# Reshaping a minibinder's interface with SixA

The target, phosphohistidine phosphatase SixA: MAVTLFIMRHGDAEPAQALKADAVRPLSTMGEHEVLASATWLNDYIQQRGGNGLDWLTVSPYIRAQQTATIVESEVAVSTRDICEDAVPESNPETFVDWFFAMLQTHHMNAKHVMLVSHMPFISYLVATLDKQTPPLLFPTAAMAEIRIDVNAGRAEFVRMIAPSAAE

The starting minibinder, 82 residues long: NYNDLVKIQVVATNELLVDDDKIYKQAIKSAKDVVKSQRPEADLSKMILRIRLMPEVGVFVEVSYAADDGSSGVIDLLIPKN

The binder lays a four-stranded sheet against a site made largely of loops. This stretch of SixA offers charged side chains (Arg9, Asp22, Arg25, Glu90), a loop running from Pro15 to Ala18, and a nonpolar patch around Met120, Pro121 and Tyr125.

All structures and outcomes here come from a model's predictions, not from experiments. Each mutant carries replacements in the binder and is compared with the incumbent, the best design so far.

## Strand 4 and the loops

Swap in p.Ala12Gly and p.Asp76Phe, and the binder ends up far weaker in prediction, with no reliable placement on the target. Binder Asp76, on strand 4, forms a salt bridge with target Arg9 that phenylalanine cannot make. That is a likely cost, though glycine may also loosen the loop at position 12, which has no steady contact.

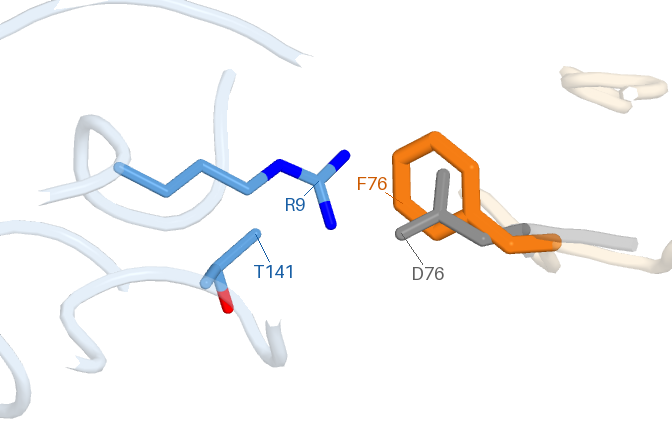
The p.Asp76Phe mutant is laid onto the earlier pose near target Arg9 and Thr141, with the old side chain gray, the new one orange and target residues blue. The close-ups each come from a single predicted structure, whose polar contacts are dashed; some don't hold up in repeat predictions, and the text doesn't count them.

The pair p.Pro55Val and p.Val74Tyr makes the modelled binding far worse, and the pose becomes uncertain. In the incumbent, loop residue Pro55 makes a backbone hydrogen bond to target Tyr125, while Val74 on strand 4 rests against target Pro15. Losing proline's rigidity could unsettle the loop, or tyrosine could be too bulky for valine's place.

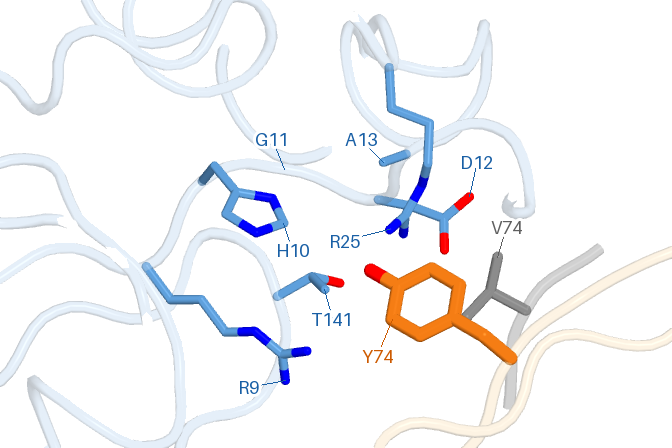
The p.Val74Tyr replacement is shown with target residues including Arg9, Asp12, Ala13 and Arg25.

With p.Ala12Lys and p.Leu78Ile in place, the binder plausibly binds better, according to the prediction. Lys12 finds no steady partner, and Ile78 on strand 4 only grazes target Leu138, which leucine did not steadily reach. Meanwhile binder Met54 loses its backbone hydrogen bond to target Tyr125, and binder Val57 and Phe60 leave target Pro136 and Leu138, respectively. These contacts do not explain the gain. The mutant becomes the incumbent, and both replacements carry forward.

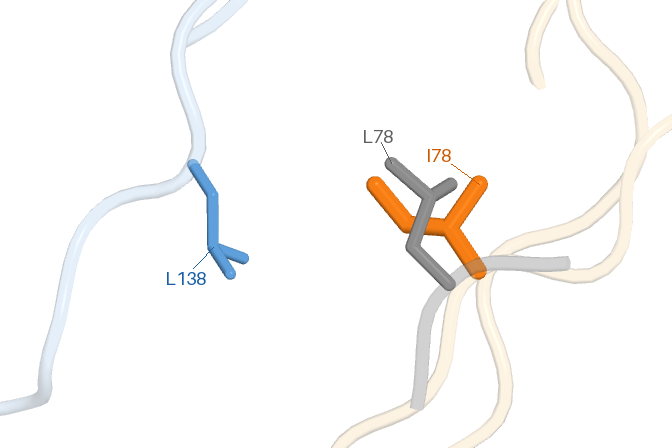
The p.Leu78Ile replacement is shown beside target Leu138.

## The central strands

Swap in p.Asn14His and p.Phe60Tyr, and the binder ends up weaker by prediction. Loop position 14 makes no steady contact either way. On strand 3, Tyr60 keeps phenylalanine's packing against target Met120 and Pro121 and adds a hydrogen bond to target Arg9. However, binder Glu62 loses its salt bridge to that arginine, and binder Ser72 leaves target Pro15, although binder Val57 regains target Pro136. The hydroxyl may be competing with a better, charged partner for Arg9. The incumbent stays.

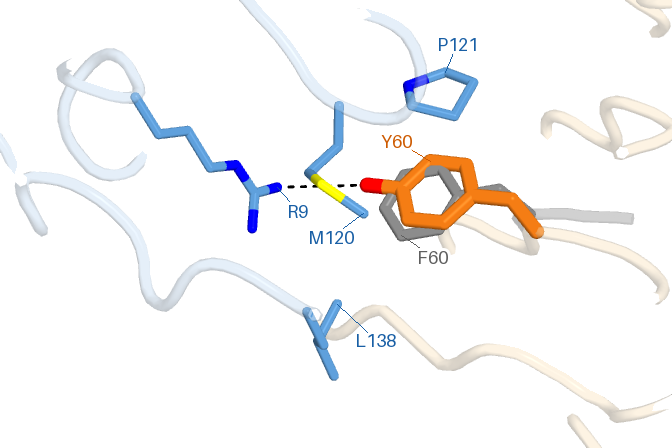
The p.Phe60Tyr replacement is shown with target Arg9, Met120, Pro121 and Leu138.

Together, p.Arg52Glu and p.Gly73Arg make the predicted binding far worse, leaving no trustworthy pose. Binder Arg52, on strand 2, bridges to target Asp22 and Glu90 and lies against target Pro89 and Pro121, despite the like charge of target Arg64 nearby. Glutamate would face two acids, so repulsion is a reasonable suspect. So is crowding on strand 4, where Gly73 just brushes target Pro15.

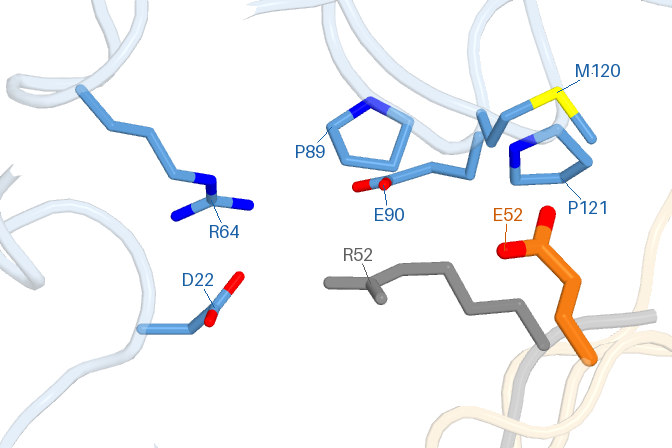
The p.Arg52Glu replacement is shown with target residues including Asp22, Arg64 and Glu90.

With p.Ile48Glu and p.Phe60Tyr in place, the binder is expected to bind far worse, and the model cannot dock it convincingly. Ile48 on strand 2 covers target Ala16, Gln17 and Ala18, where a carboxylate would probably be a poor substitute for a nonpolar side chain. Tyr60 kept a pose in its earlier pairing, which points toward Glu48 for the extra damage without proving it.

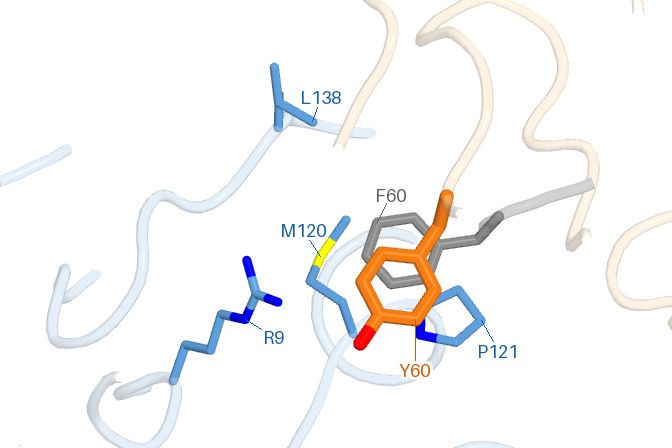
The p.Phe60Tyr replacement is shown among target Arg9, Met120, Pro121 and Leu138.

Swap in p.Tyr65Arg and p.Ile78Val, and the modelled binder ends up far weaker, without a dependable pose. Tyr65 on strand 3 only skims target Pro15, and Ile78 does the same to target Leu138. Such light contacts hardly account for the result; the replacements may instead disturb the binder's own packing.

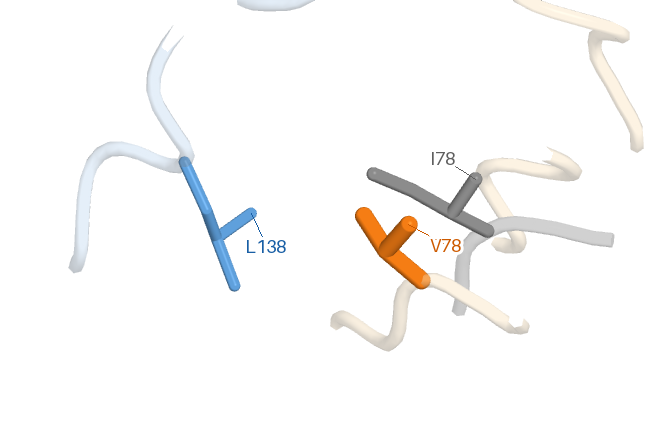
The p.Ile78Val replacement is shown beside target Leu138.

The combination of p.Thr13Asn and p.Arg52Phe leaves predicted binding about the same. Phe52 gives up both of arginine's salt bridges but still lies against target Pro89 and Pro121. Loop residue Asn13 lightly touches target Glu90, where threonine had no steady contact. Binder Met54 regains target Met120 and its backbone hydrogen bond to target Tyr125, and binder Val57 reaches target Pro136, while binder Pro55 stops packing against Tyr125. Packing, and the removal of a positive charge near target Arg64, may offset the lost bridges. The incumbent is retained.

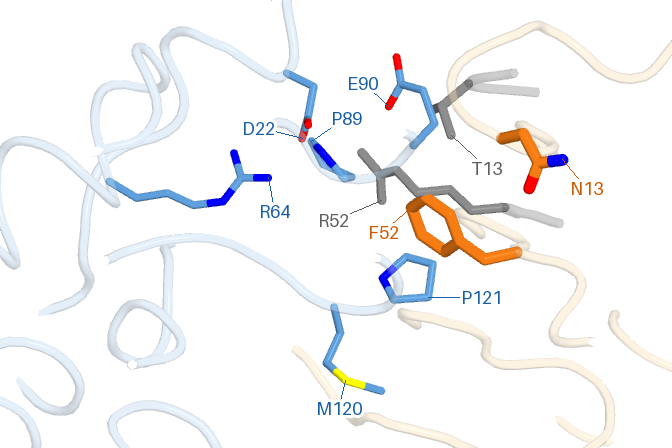
The p.Arg52Phe and p.Thr13Asn replacements are shown with target residues including Pro89, Glu90 and Pro121.

With p.Ser64Asn and p.Asp76His in place, the computed binding is far worse, and no clear pose emerges. Binder Ser64, on strand 3, nestles against target Pro15 and Ala16 and hydrogen bonds to the Ala16 backbone, a fit that the larger asparagine may spoil. Histidine, like phenylalanine earlier, also removes the negative charge with which Asp76 meets target Arg9.

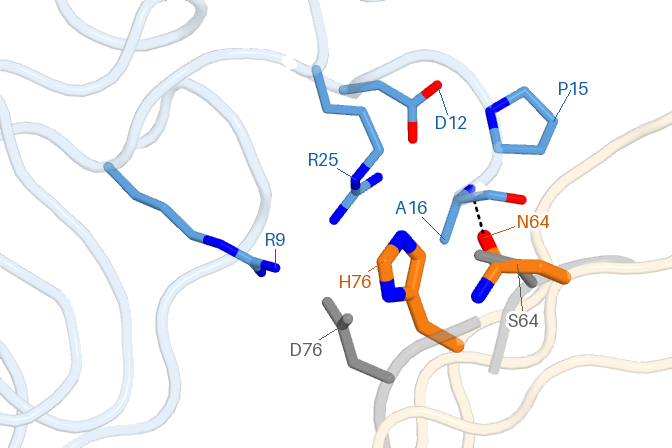
The p.Ser64Asn and p.Asp76His replacements are shown with target residues including Arg9, Pro15 and Ala16.

## Around the target's Asp22 and Arg25

Swap in p.Arg50Lys and p.Met54Glu, both on strand 2, and the binder ends up far weaker in the model, its placement unresolved. Arg50 forms a salt bridge with target Asp22 while sitting close to the like charge of target Arg25. Lysine keeps the charge but offers different hydrogen-bonding geometry. Glu54 puts an acid where methionine covers target Pro121 and Tyr125, probably an unwelcome change for that nonpolar patch.

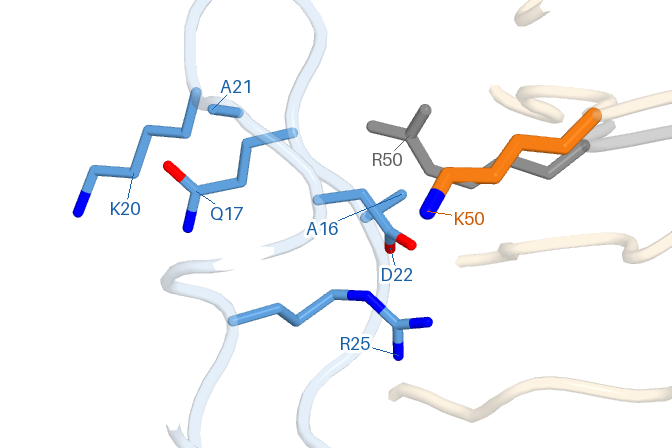
The p.Arg50Lys mutant is laid onto the earlier pose, with target residues including Asp22 and Arg25.

Pairing p.Arg50Lys with p.Val74Ala makes the expected binding far worse, again without a credible pose. Alanine would cover less of target Pro15 than valine does. The shared lysine is also under suspicion, though it has not been tried alone.

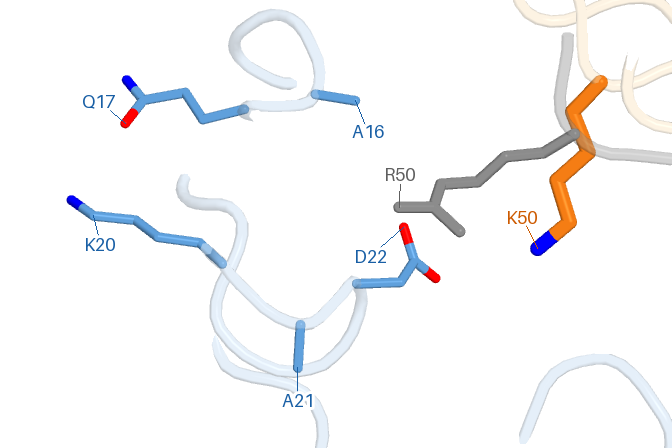
The p.Arg50Lys replacement is shown with target Ala16, Gln17, Lys20, Ala21 and Asp22.

With p.Arg50Lys and p.Glu62Asp in place, the binder is predicted to bind far worse and finds no settled position. Glu62 on strand 3 bridges to both target Arg9 and Arg25, and aspartate, one methylene shorter, may not reach them. Each replacement preserves charge, so charge alone is evidently not enough for this pair.

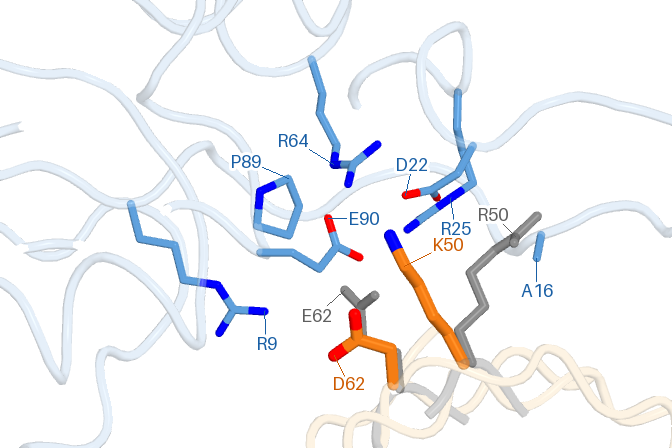
The p.Arg50Lys and p.Glu62Asp mutant is laid onto the earlier pose, with target residues including Arg9, Asp22 and Arg25.

Swap in p.Asn14Pro and p.Glu62Gly, and the binder ends up far weaker by prediction, with its pose in doubt. Glycine removes the carboxylate serving target Arg9 and Arg25, and it tends to destabilize strands. Binder Asn14 has no steady contact to lose, but proline could distort its loop.

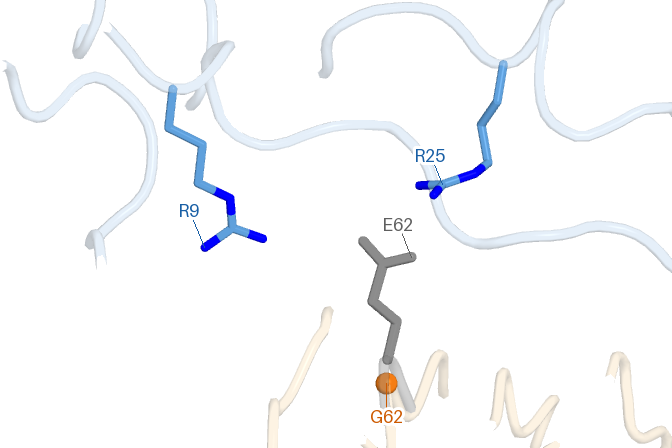
The p.Glu62Gly mutant is laid onto the earlier pose beside target Arg9 and Arg25.

## Strand 2 and its surroundings

The replacements p.Arg52Tyr and p.Val74Lys make the modelled binding worse, and the pose shifts. Tyr52 keeps target Pro121 but loses target Pro89 and the salt bridges. Lys74 still meets target Pro15 and also touches target Ala13. Binder Lys12 and Val57 pick up target Ala18 and Pro136, respectively, while binder Pro55 stops packing against target Tyr125 and binder Ser72 leaves Pro15. Since the Phe52 mutant held level without the bridges, the missing Pro89 contact or the lysine may be what matters. The incumbent stands.

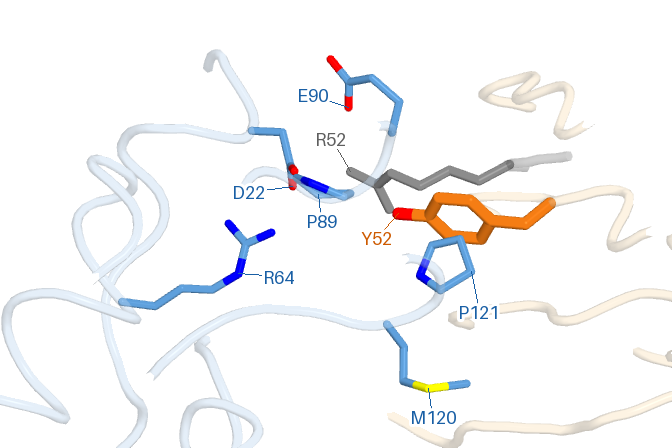
The p.Arg52Tyr replacement is shown with target residues including Asp22, Pro89, Glu90 and Pro121.

With p.Pro55Leu and p.Gly73Ala in place, the binder is computed to bind far worse, and no reliable complex appears. Pro55 both rests on target Tyr125 and hydrogen bonds to it through the backbone. Leucine remains nonpolar but frees that backbone, while even a methyl group at position 73 might disturb strand 4 near target Pro15.

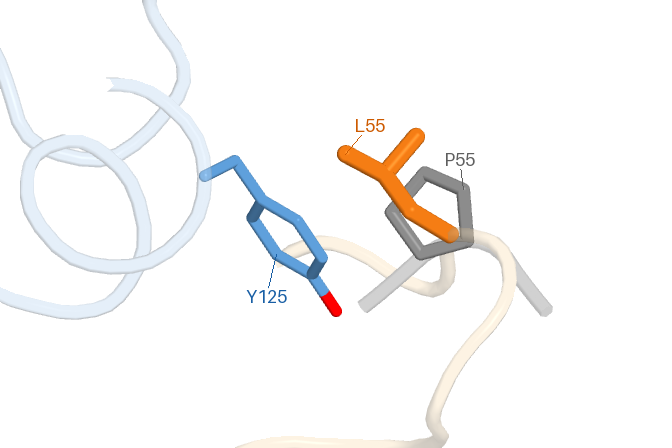
The p.Pro55Leu replacement is shown beside target Tyr125.

Swap in p.Arg50Gln and p.Leu53Pro, and the binder ends up stronger in prediction. Gln50 trades arginine's salt bridge for hydrogen bonds to both target Asp22 and Arg25. A neutral amide can donate to the acid and accept from the base, plausibly relieving a repulsion that lysine would have kept. Position 53, also on strand 2, only brushes target Pro121 before and after, but proline may affect the backbone, so the credit cannot be assigned. Both replacements pass into the new incumbent.

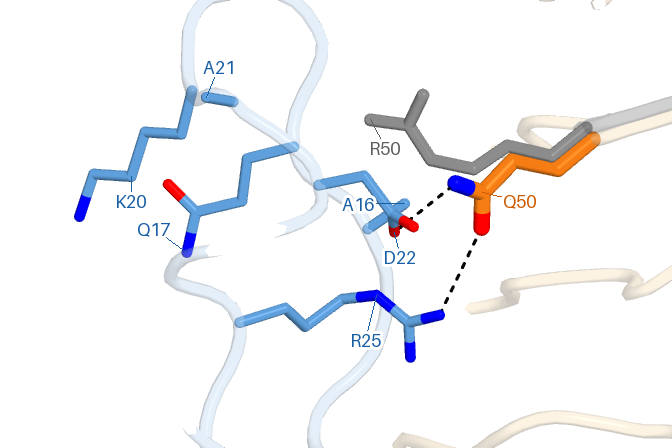
The p.Arg50Gln replacement is shown with target residues including Asp22 and Arg25.

Together, p.Arg52Val and p.Pro55Phe make the expected binding far worse. Val52 keeps only target Pro121, losing target Pro89 and the bridges to target Asp22 and Glu90. Phe55 preserves both the packing and the backbone hydrogen bond with target Tyr125. The visible losses therefore lie at position 52, where valine seems too short, though a cost from removing proline remains possible.

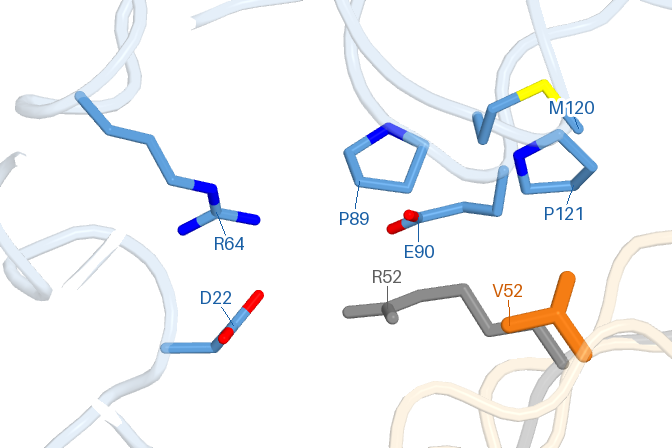
The p.Arg52Val replacement is shown with target residues including Asp22, Pro89, Glu90 and Pro121.

With p.Val10Ser and p.Asp33Glu in place, the binder plausibly binds about the same, as modelled. Neither position 10 on strand 1 nor position 33 in the first helix steadily touches the target, before or after, which fits the unchanged result. Neither replacement is kept.

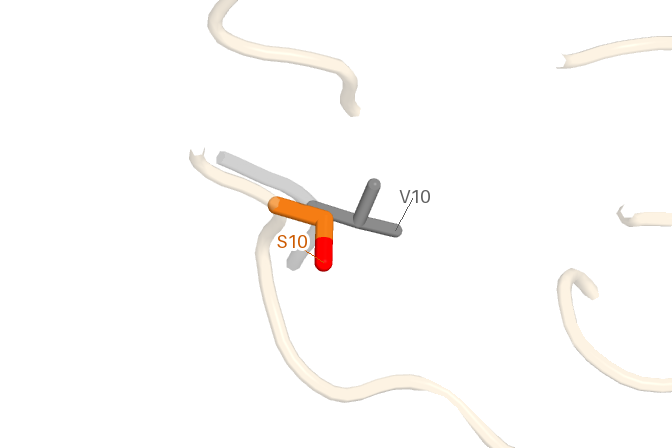
The p.Val10Ser replacement is shown, with no target residue close enough to be drawn.

## The interface as a whole

The best design carries p.Ala12Lys, p.Arg50Gln, p.Leu53Pro and p.Leu78Ile. It is predicted to bind better than the starting design, and its interface is modelled with confidence.

Its sequence: NYNDLVKIQVVKTNELLVDDDKIYKQAIKSAKDVVKSQRPEADLSKMILQIRPMPEVGVFVEVSYAADDGSSGVIDLIIPKN

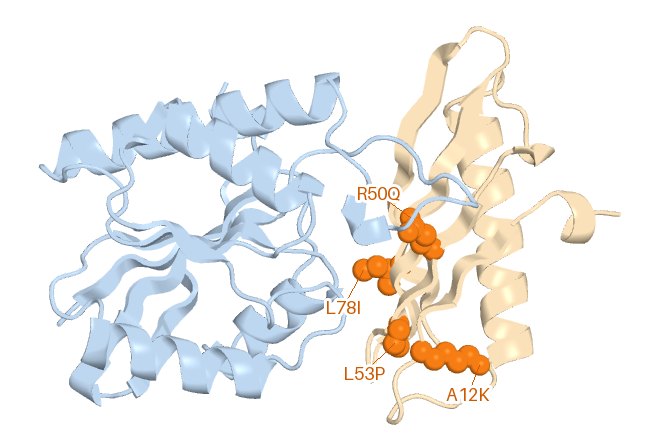
The final complex has the target in pale blue, the binder in pale orange and the side chains that differ from the start as orange spheres.

Because the replacements came in pairs, preferences at single positions are inferences. Across the charged part of SixA, the predictions favor binder Glu62 reaching target Arg9 and Arg25, Asp76 also meeting Arg9, and a neutral Gln50 linking target Asp22 and Arg25. Binder position 52 appears to need a large side chain that covers both target Pro89 and Pro121: arginine adds salt bridges, while phenylalanine holds level in the pairing tried.

Around those charges, the predictions favor close, mostly nonpolar packing. Binder Ile48, Ser64, Ser72 and Val74 line the target's Pro15 to Ala18 loop, with the small serine at 64 bonding to its backbone. Binder Met54, Pro55 and Phe60 cover the patch of target Met120, Pro121 and Tyr125, and in the final model binder Ile78 rests on target Leu138 and binder Val11 on target Glu90.

The predictions argue against acids at binder positions 48, 52 and 54, lysine at 50, a hydroxyl on Phe60, shortening Glu62, removing the charge of Asp76, and replacing Pro55, Gly73 or Val74 with the residues tried.